# Side-chain changes in a nanobody against a Weissella cibaria Gfo/Idh/MocA family protein

The starting design is a nanobody modelled against a Gfo/Idh/MocA family protein from Weissella cibaria, with all three CDRs engaged. The target sequence may represent a single domain.

Target: MSLNWGIIGTGTIANEMAASLLAHQQPAMAVTARDQAKLTAFAEQYQIPKTYETVADLFADETIDAVYIATPHNTHFDFIKQALAHHKHVLAEKAITVSNEEYTIVRKLAQDAGLVLLEAMTPVHMPLFKRLRELINQGSLGQIKVINTTFGSHKPYDPKNRFLNLI

Starting nanobody: QVQLQESGGGLVQAGGSLRLSCTYSGQILRIYRLGWFRQAPGKERETVATILRLIDETQYADAVKGRFTISRDNAKDTVYLEMNSLKPEDTAVYYCASRVPQRGSPEFNNWGQGTQVTVSS

In silico complex, binder last:
Amino acid sequence: MSLNWGIIGTGTIANEMAASLLAHQQPAMAVTARDQAKLTAFAEQYQIPKTYETVADLFADETIDAVYIATPHNTHFDFIKQALAHHKHVLAEKAITVSNEEYTIVRKLAQDAGLVLLEAMTPVHMPLFKRLRELINQGSLGQIKVINTTFGSHKPYDPKNRFLNLI
Amino acid sequence: QVQLQESGGGLVQAGGSLRLSCTYSGQILRIYRLGWFRQAPGKERETVATILRLIDETQYADAVKGRFTISRDNAKDTVYLEMNSLKPEDTAVYYCASRVPQRGSPEFNNWGQGTQVTVSS
């Protein structure tokens, strides 16, 4: 199953994600960012068919299955909440939220909606994109999963980890 | 599957108020959007108001803005339509509907049986 991705942000990390998706012949479906002057060039560079003036317009697009949030940390809570409320799976750059209270709220929203909420602890790569797709295809519920990749170590998945996200 | 049941319709004089209720059951955690729709005799069904299940994001038809309020009580699995300053042109069968996400589906995909609202002059 192929996911239609929306990208929020056009900074360095967003460029890496968009480039990775294009390189695997699965370009993102939509992009938005505050800097509207850069959006058209970004979309052309990565063959993204849709640009939106606001995040709200991107979230309202029902053809988008998942969003990648690569904006400053203080925007994450609001964008994650809106994306989940519009039934989008979420991949958010580190740090997913600025407080434990915010994290508890978005975790419950994702659990209630049967959606995947992942925090990218390293630069986005196709392994994280593939992992999100696998979680969605497995129908995992009520667990939030954190994928950690550090040089020289790799921990197996532990369902008792403090993150529960999927149904 | 989601099941929806409307109640609260009836006869009311112009300028009056009415509150419609809609309870939902079944696969309710998958409901993304709820709404009220209406169909007057000889007319197409039209959107009245919608609300997201998880946050207070609402939309209203122009004809009802400022007079109708959509709201929800997730503890009771119920969505409401508070109708004030009713006019004879608000006379219709009112339907509750839900949208469970389905890729490629353009419309609300679960419907109640409807409840009649009649506003007399």
């Amino acid at each position: 199953m192929s996911l239609n991705w929306g990208i929020i942000g056009t900074g360095t990390i967003a460029n890496e994600m968009a480039a990775s998706l294009l390189a695997h012949q699965q370009p993102a479906m939509a992009v938005t960012a505050r800097d509207q002057a850069k959006l058209t060039a970004f979309a052309e560079q990565y063959q993204i068919p849709k640009t939106y003036e606001t995040v709200a317009d991107l979230f309202a697009d029902e053809t988008i299955d998942a969003v990648y949030i690569a904006t400053p940390h203080n925007t994450h809570f609001d964008f994650i909440k809106q994306a989940l409320a519009h039934h989008k799976h979420v991949l958010a750059e580190k740090a997913i939220t600025v407080s434990n209270e915010e994290y508890t709220i978005v975790r419950k929203l994702a659990q209630d909606a049967g959606l995947v909420l992942l925090e990218a602890m390293t630069p986005v790569h196709m392994p994280l994109f593939k992992r999100l797709r696998e979680l969605i295809n497995q129908g995992s519920l009520g667990q939030i999963k954190v994928i950690n990749t550090t040089f020289g170590s790799h921990k197996p998945y532990d369902p008792k980890n403090r993150f529960l996200n999927l149904i | 599957q989601v099941q929806l049941q409307e109640s609260g319709g009836g006869l009311v004089q112009a300028g009056g108020s009415l509150r419609l209720s809609c309870t939902y059951s079944g696969q309710i955690l998958r409901i993304y959007r709820l709404g009220w729709f209406r169909q007057a005799p000889g007319k197409e069904r039209e959107t009245v108001a919608t609300i997201l299940r998880l946050i207070d994001e609402t939309q209203y038809a122009d004809a009802v803005k400022g007079r109708f309020t959509i709201s929800r009580d997730n503890a009771k699995d119920t969505v409401y339509l508070e109708m004030n300053s009713l006019k004879p042109e608000d006379t219709a069968v009112y339907y509750c509907a839900s949208r469970v996400p389905q890729r490629g589906s353009p419309e609300f995909n679960n419907w109640g049986q409807g409840t009649q609202v009649t506003v007399s002059s």

Numbering is sequential along each chain and follows no antibody scheme. In CDR2, the binder's L52, L54 and I55 cover a helical surface around target A85, and E57 hydrogen-bonds to target H86. In CDR1, Y32 lies against target H86 and H87, while R33 pairs with target E62. From CDR3, R99 and R103 form salt bridges with the target's E62 and D65, and P101 rests on its H87.

All structures and effects here come from comparing computed models, and none is measured. Each change is made to the binder in the working design, the best obtained up to that point.

## 1. L54->M

L54 in CDR2 packs against target A85 and L109. Relative to the working design, the predicted binding outcome is a wash, and leucine stays. Methionine keeps both contacts and adds target L84, while Y32 and R103 each lose a hydrogen bond. Either flexible hydrophobic chain seems to suit this patch.

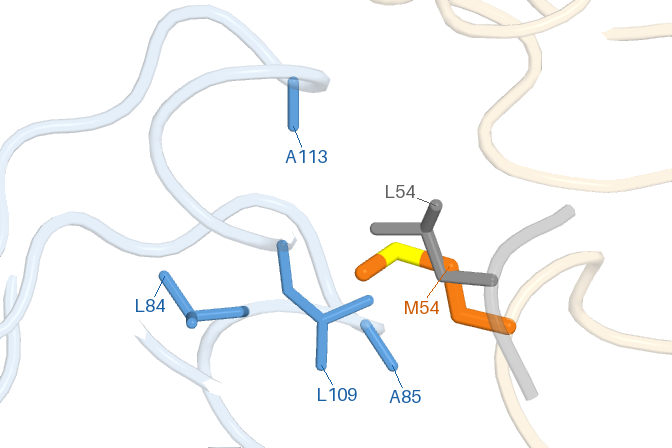
L54->M beside target L84, A85, L109 and A113, with the old side chain gray, the new one orange and target residues blue. The close-ups each come from a single predicted structure, whose polar contacts are dashed; a bond that most other predictions lack is treated as absent in the text.

## 2. P101->A

P101 in CDR3 rests on target H87. The change raises predicted affinity and enters the working design. Alanine keeps that contact, Y32 moves its hydrogen bond from target E62 to H86, and R33 loses its salt bridge. Removing proline's backbone constraint may let the loops settle more favorably.

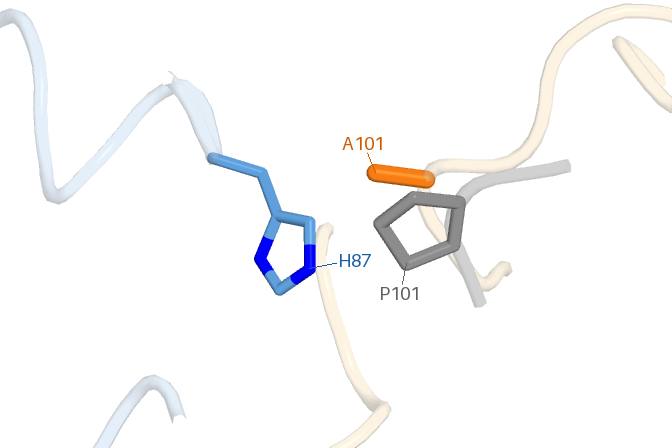
P101->A beside target H87.

## 3. R33->F/L54->Y

R33 in CDR1 now only grazes target E62 and H86, while L54 lies against target A85, D112 and A113. For modelled binding, the pair is very harmful and is discarded. No reliable pose emerges. Lost charge near the glutamate or crowding against the helices could be responsible, but the two effects cannot be separated.

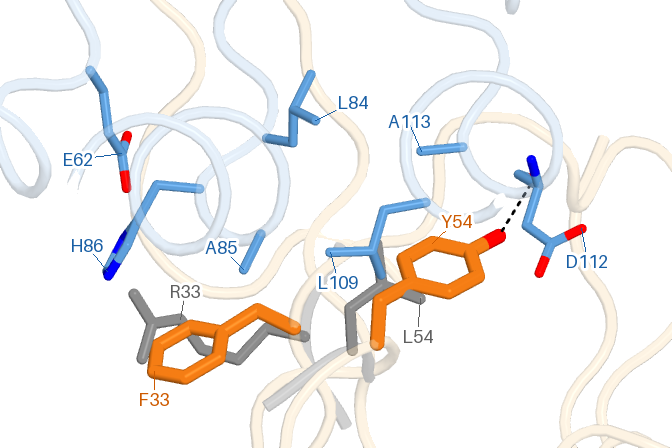
R33->F/L54->Y with target E62, A85, H86, L109, D112 and A113.

## 4. R99->F

R99 in CDR3 forms a salt bridge with target E62. The prediction suggests much poorer binding, so arginine stays. The complex cannot be placed with confidence. Phenylalanine offers the carboxylate neither charge nor a hydrogen-bond donor, which probably removes an anchor.

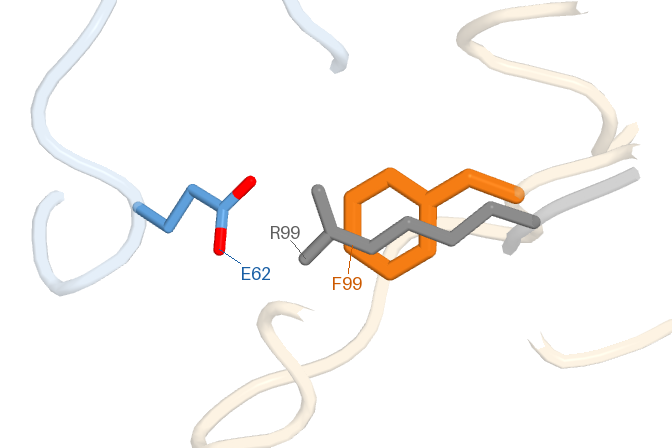
R99->F beside target E62.

## 5. Y32->H/A101->T

Y32 packs against target E62 and H86 and hydrogen-bonds to the latter; A101 touches target H87. This is probably a much worse binder in the model, and neither change is kept. Its placement is uncertain. A smaller polar ring or a branched side chain might disturb packing around the target histidines, but neither is tested alone.

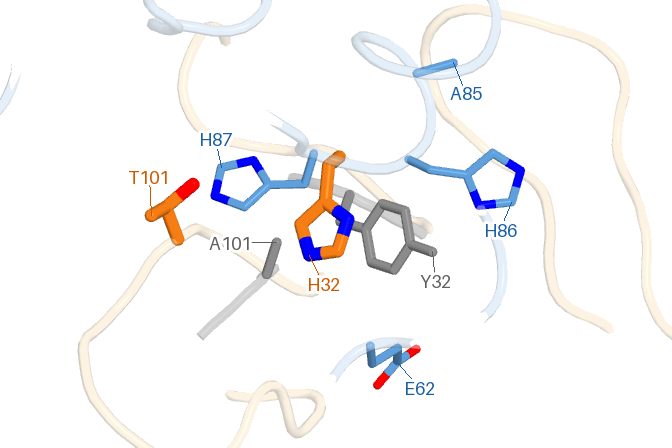
Y32->H/A101->T with target E62, A85, H86 and H87.

## 6. Y32->N

Here only Y32, the CDR1 partner of target E62 and H86, changes. Against the working design, the computed outcome is a loss, and tyrosine remains. Asparagine merely brushes target E62, A85, H86 and H87. The binder's G104 gains a backbone hydrogen bond to target E62, which apparently cannot replace the packing of a larger side chain.

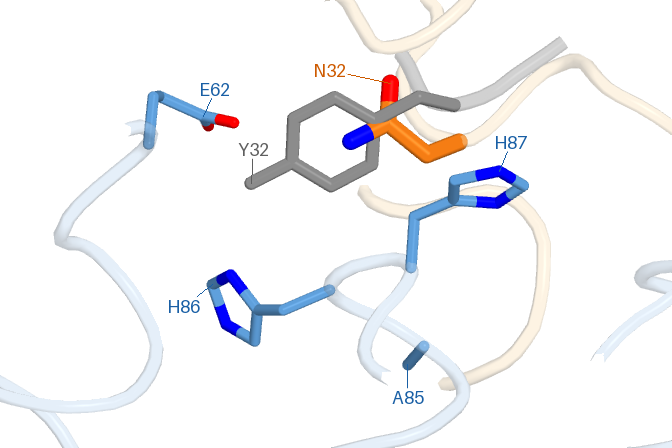
Y32->N with target E62, A85, H86 and H87.

## 7. L52->E/L54->F

These CDR2 leucines share target A85, with L52 also touching H86 and L54 reaching D112 and A113. The pair sharply lowers predicted affinity and is set aside. No dependable pose results. Burying a carboxylate against alanine could be costly, although the added ring may also contribute.

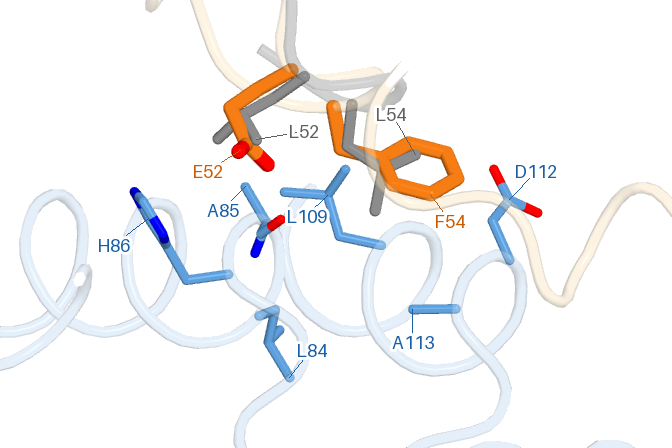
L52->E/L54->F, laid onto the earlier design's pose, with target L84, A85, H86, L109, D112 and A113.

## 8. L52->R/A101->L

L52 covers target A85 and H86, and A101 sits against target H87. For expected binding, the combination is strongly harmful and is dropped. The model finds no convincing arrangement. A long, charged chain may fit poorly at 52, but the effect of leucine at 101 remains unresolved.

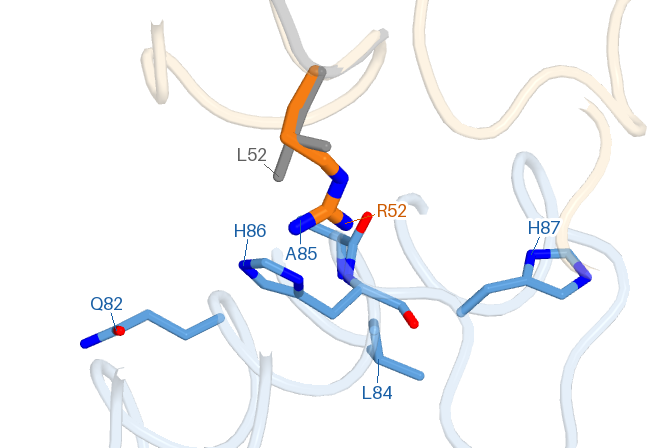
L52->R, laid onto the earlier design's pose, with target Q82, L84, A85, H86 and H87.

## 9. L54->F/R99->Y

L54 contacts target A85, D112 and A113, while R99 pairs with target E62. Modelling suggests far poorer binding, and both original residues stay. The pose is again unresolved. Given design 4, losing the salt bridge could suffice to explain this, so phenylalanine at 54 cannot be judged separately.

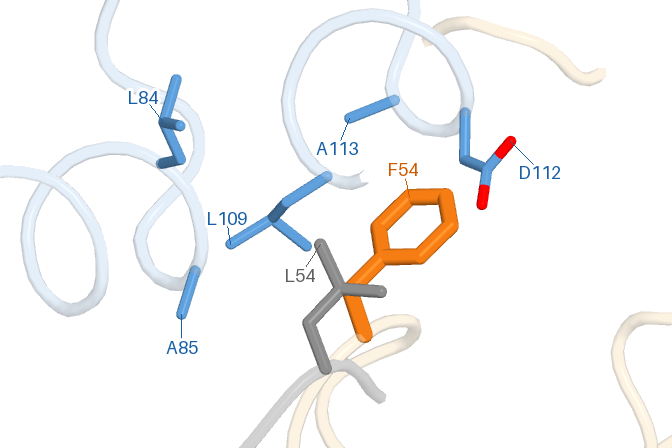
L54->F with target L84, A85, L109, D112 and A113.

## 10. L52->F

L52, which packs against target A85 and H86, now changes alone. The prediction marks this as probably a much weaker binder, and it is not retained. No trustworthy complex forms. Since phenylalanine is also hydrophobic, the position seems to require leucine's size and shape as well as its nonpolar character.

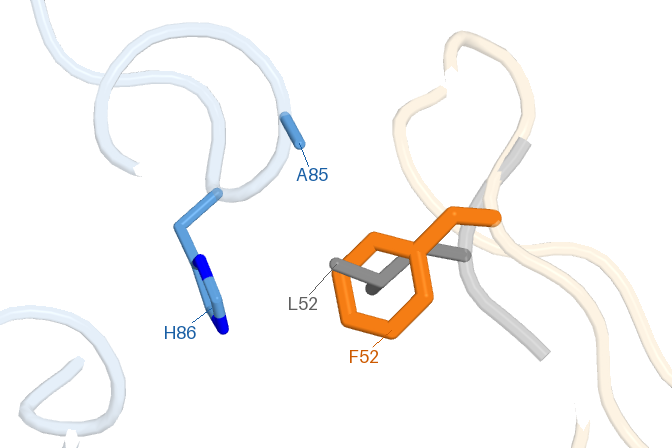
L52->F beside target A85 and H86.

## 11. Y32->L

Y32 supplies packing against target E62 and H86, plus a hydrogen bond to H86. The predicted outcome is about even with the working design, which keeps tyrosine. Leucine packs against target H86 alone. Its contrast with asparagine suggests that nonpolar bulk matters more here than the hydrogen bond.

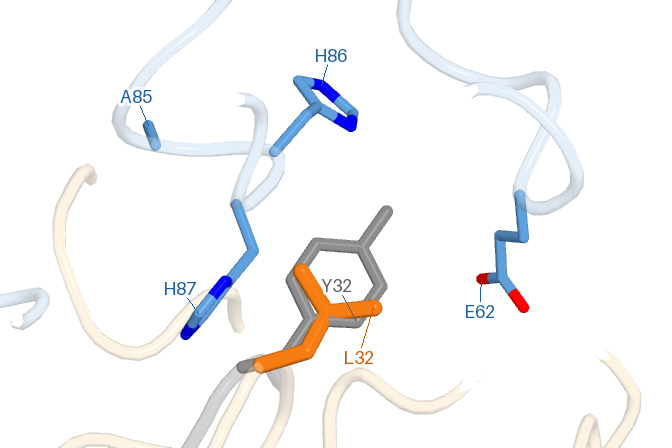
Y32->L with target E62, A85, H86 and H87.

## 12. I31->L/Q102->R

Neither I31 in CDR1 nor Q102 in CDR3 touches the target consistently. Together the changes raise computed affinity, and both are carried forward. L31 grazes target H87, R102 grazes target E62, and the binder's L29 shifts from target D112 to A113. Added positive charge near the glutamate may help, but these light contacts explain little and neither change can take the credit.

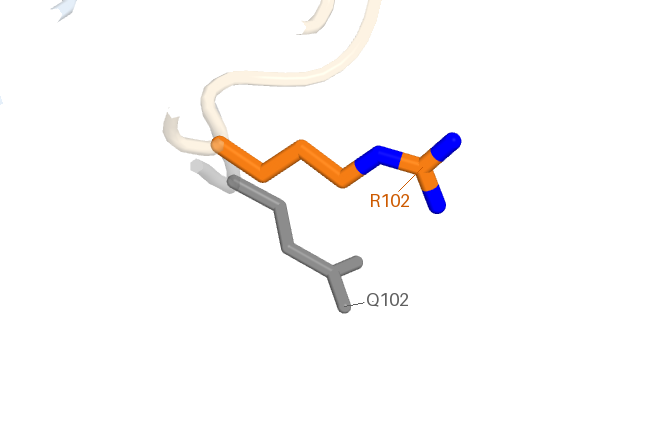
Q102->R, with no target residue close enough to be drawn.

## 13. A101->R

A101 touches only target H87. For predicted binding, the change is beneficial and joins the working design. Arginine packs against target E62 and H87, forms a salt bridge with D65, and hydrogen-bonds to the backbones of E62, I64 and H87. The binder's L31 also gains a backbone hydrogen bond to target H87. The guanidinium group's reach and multiple donors seem to suit these loops, outweighing any repulsion from nearby target K88.

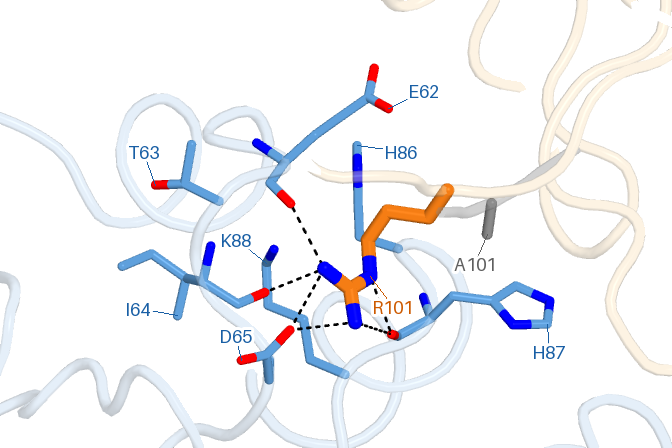
A101->R with target E62, T63, I64, D65, H86, H87 and K88.

## 14. L29->S/F108->W

L29 in CDR1 now lies against target D112, while F108 in CDR3 has no stable target contact. The computation suggests essentially unchanged binding, and the pair is not adopted. S29 makes a backbone hydrogen bond to target H87, W108 stays off the target, and L54 loses target A113. These small gains and losses may cancel.

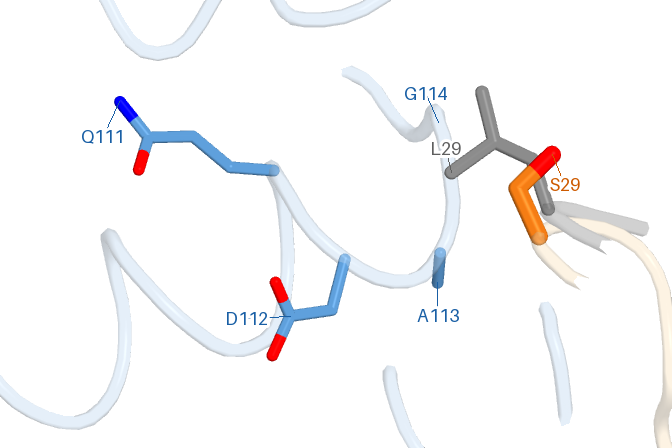
L29->S with target Q111, D112, A113 and G114.

## 15. V100->S

V100, between the binder's R99 and R101, only brushes target E62. The variant is predicted to be a far worse binder, so valine stays. Serine makes no lasting contact, and CDR1 shifts: L29 leaves target D112 and L31 loses its bond to target H87. Valine may support the loop shape that positions its neighbors.

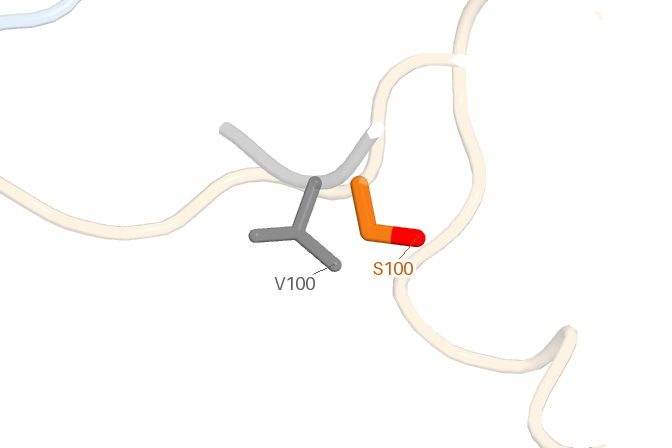
V100->S, with no target residue close enough to be drawn.

## 16. Y32->D

In the working design, Y32 packs against target E62, H86 and H87 and hydrogen-bonds to H86. The modelled outcome is a large loss, and the change is rejected. Aspartate still touches target H87 but puts negative charge beside E62, and the binder's R101 no longer packs on that glutamate. Repulsion probably compounds the loss of bulk seen with asparagine.

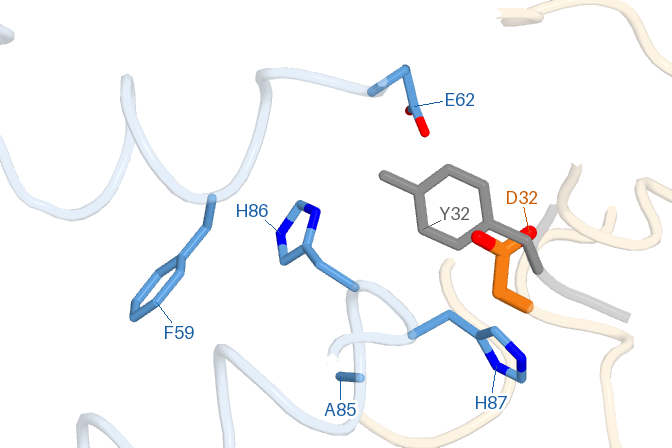
Y32->D with target F59, E62, A85, H86 and H87.

## 17. S105->G

S105 in CDR3 has no persistent contact with the target. The change greatly lowers expected affinity, and serine is retained. Glycine makes no contact either, yet the binder's L31 and Y32 lose their hydrogen bonds to target H87 and H86. Direct contacts at 105 cannot explain this; added loop flexibility might.

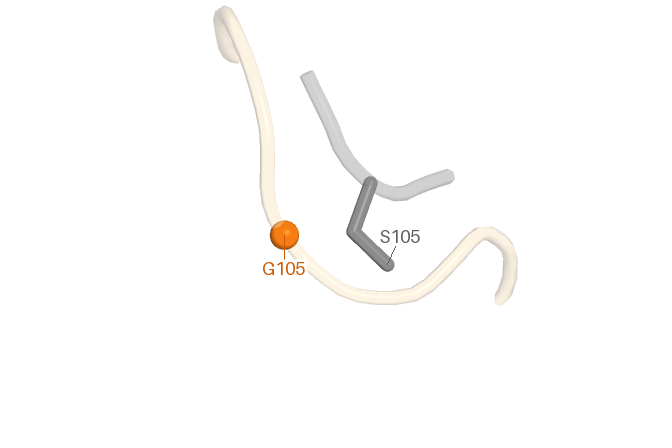
S105->G, with no target residue close enough to be drawn.

## 18. P106->A

P106 in CDR3 lightly touches target E62. For computed binding, the change is very harmful, and proline stays. Alanine keeps the light contact, but the same two CDR1 hydrogen bonds disappear and L54 loses target A113. Proline's rigidity may organize the loop here, unlike at position 101.

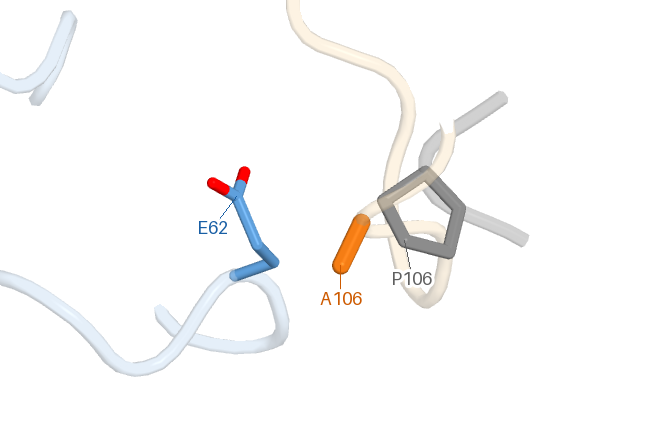
P106->A beside target E62.

## The final design and what the target favors

Design 13 is the best overall, carrying I31->L/P101->R/Q102->R relative to the start. Its predicted binding is far better than the starting design's, although the modelled interface is only moderately confident.

Final nanobody: QVQLQESGGGLVQAGGSLRLSCTYSGQILRLYRLGWFRQAPGKERETVATILRLIDETQYADAVKGRFTISRDNAKDTVYLEMNSLKPEDTAVYYCASRVRRRGSPEFNNWGQGTQVTVSS

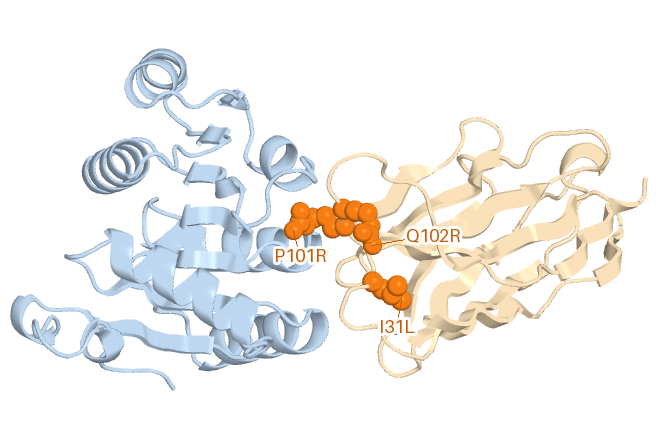
The whole final complex, with the target pale blue, the binder pale orange and side chains that differ from the start as orange spheres.

The predictions favor positive charge against the target's acidic loop: binder R99 facing E62, and R101 and R103 facing D65, with R101 also bonding to the target backbone. Over the helical patch around target A85, they favor leucine at binder position 52 and leucine or methionine at 54. Position 32 needs nonpolar bulk against target H86, which tyrosine or leucine provides. L31 and R102 are supported only as a pair.

The models disfavor small polar or acidic residues at 32 and phenylalanine at 52 or 99. Charges at 52 and aromatic rings at 54 are suspect, though tested only alongside other changes. Finally, the predictions favor preserving the binder's V100, S105 and P106, which scarcely meet the target but appear to hold CDR3 in the shape the interface needs.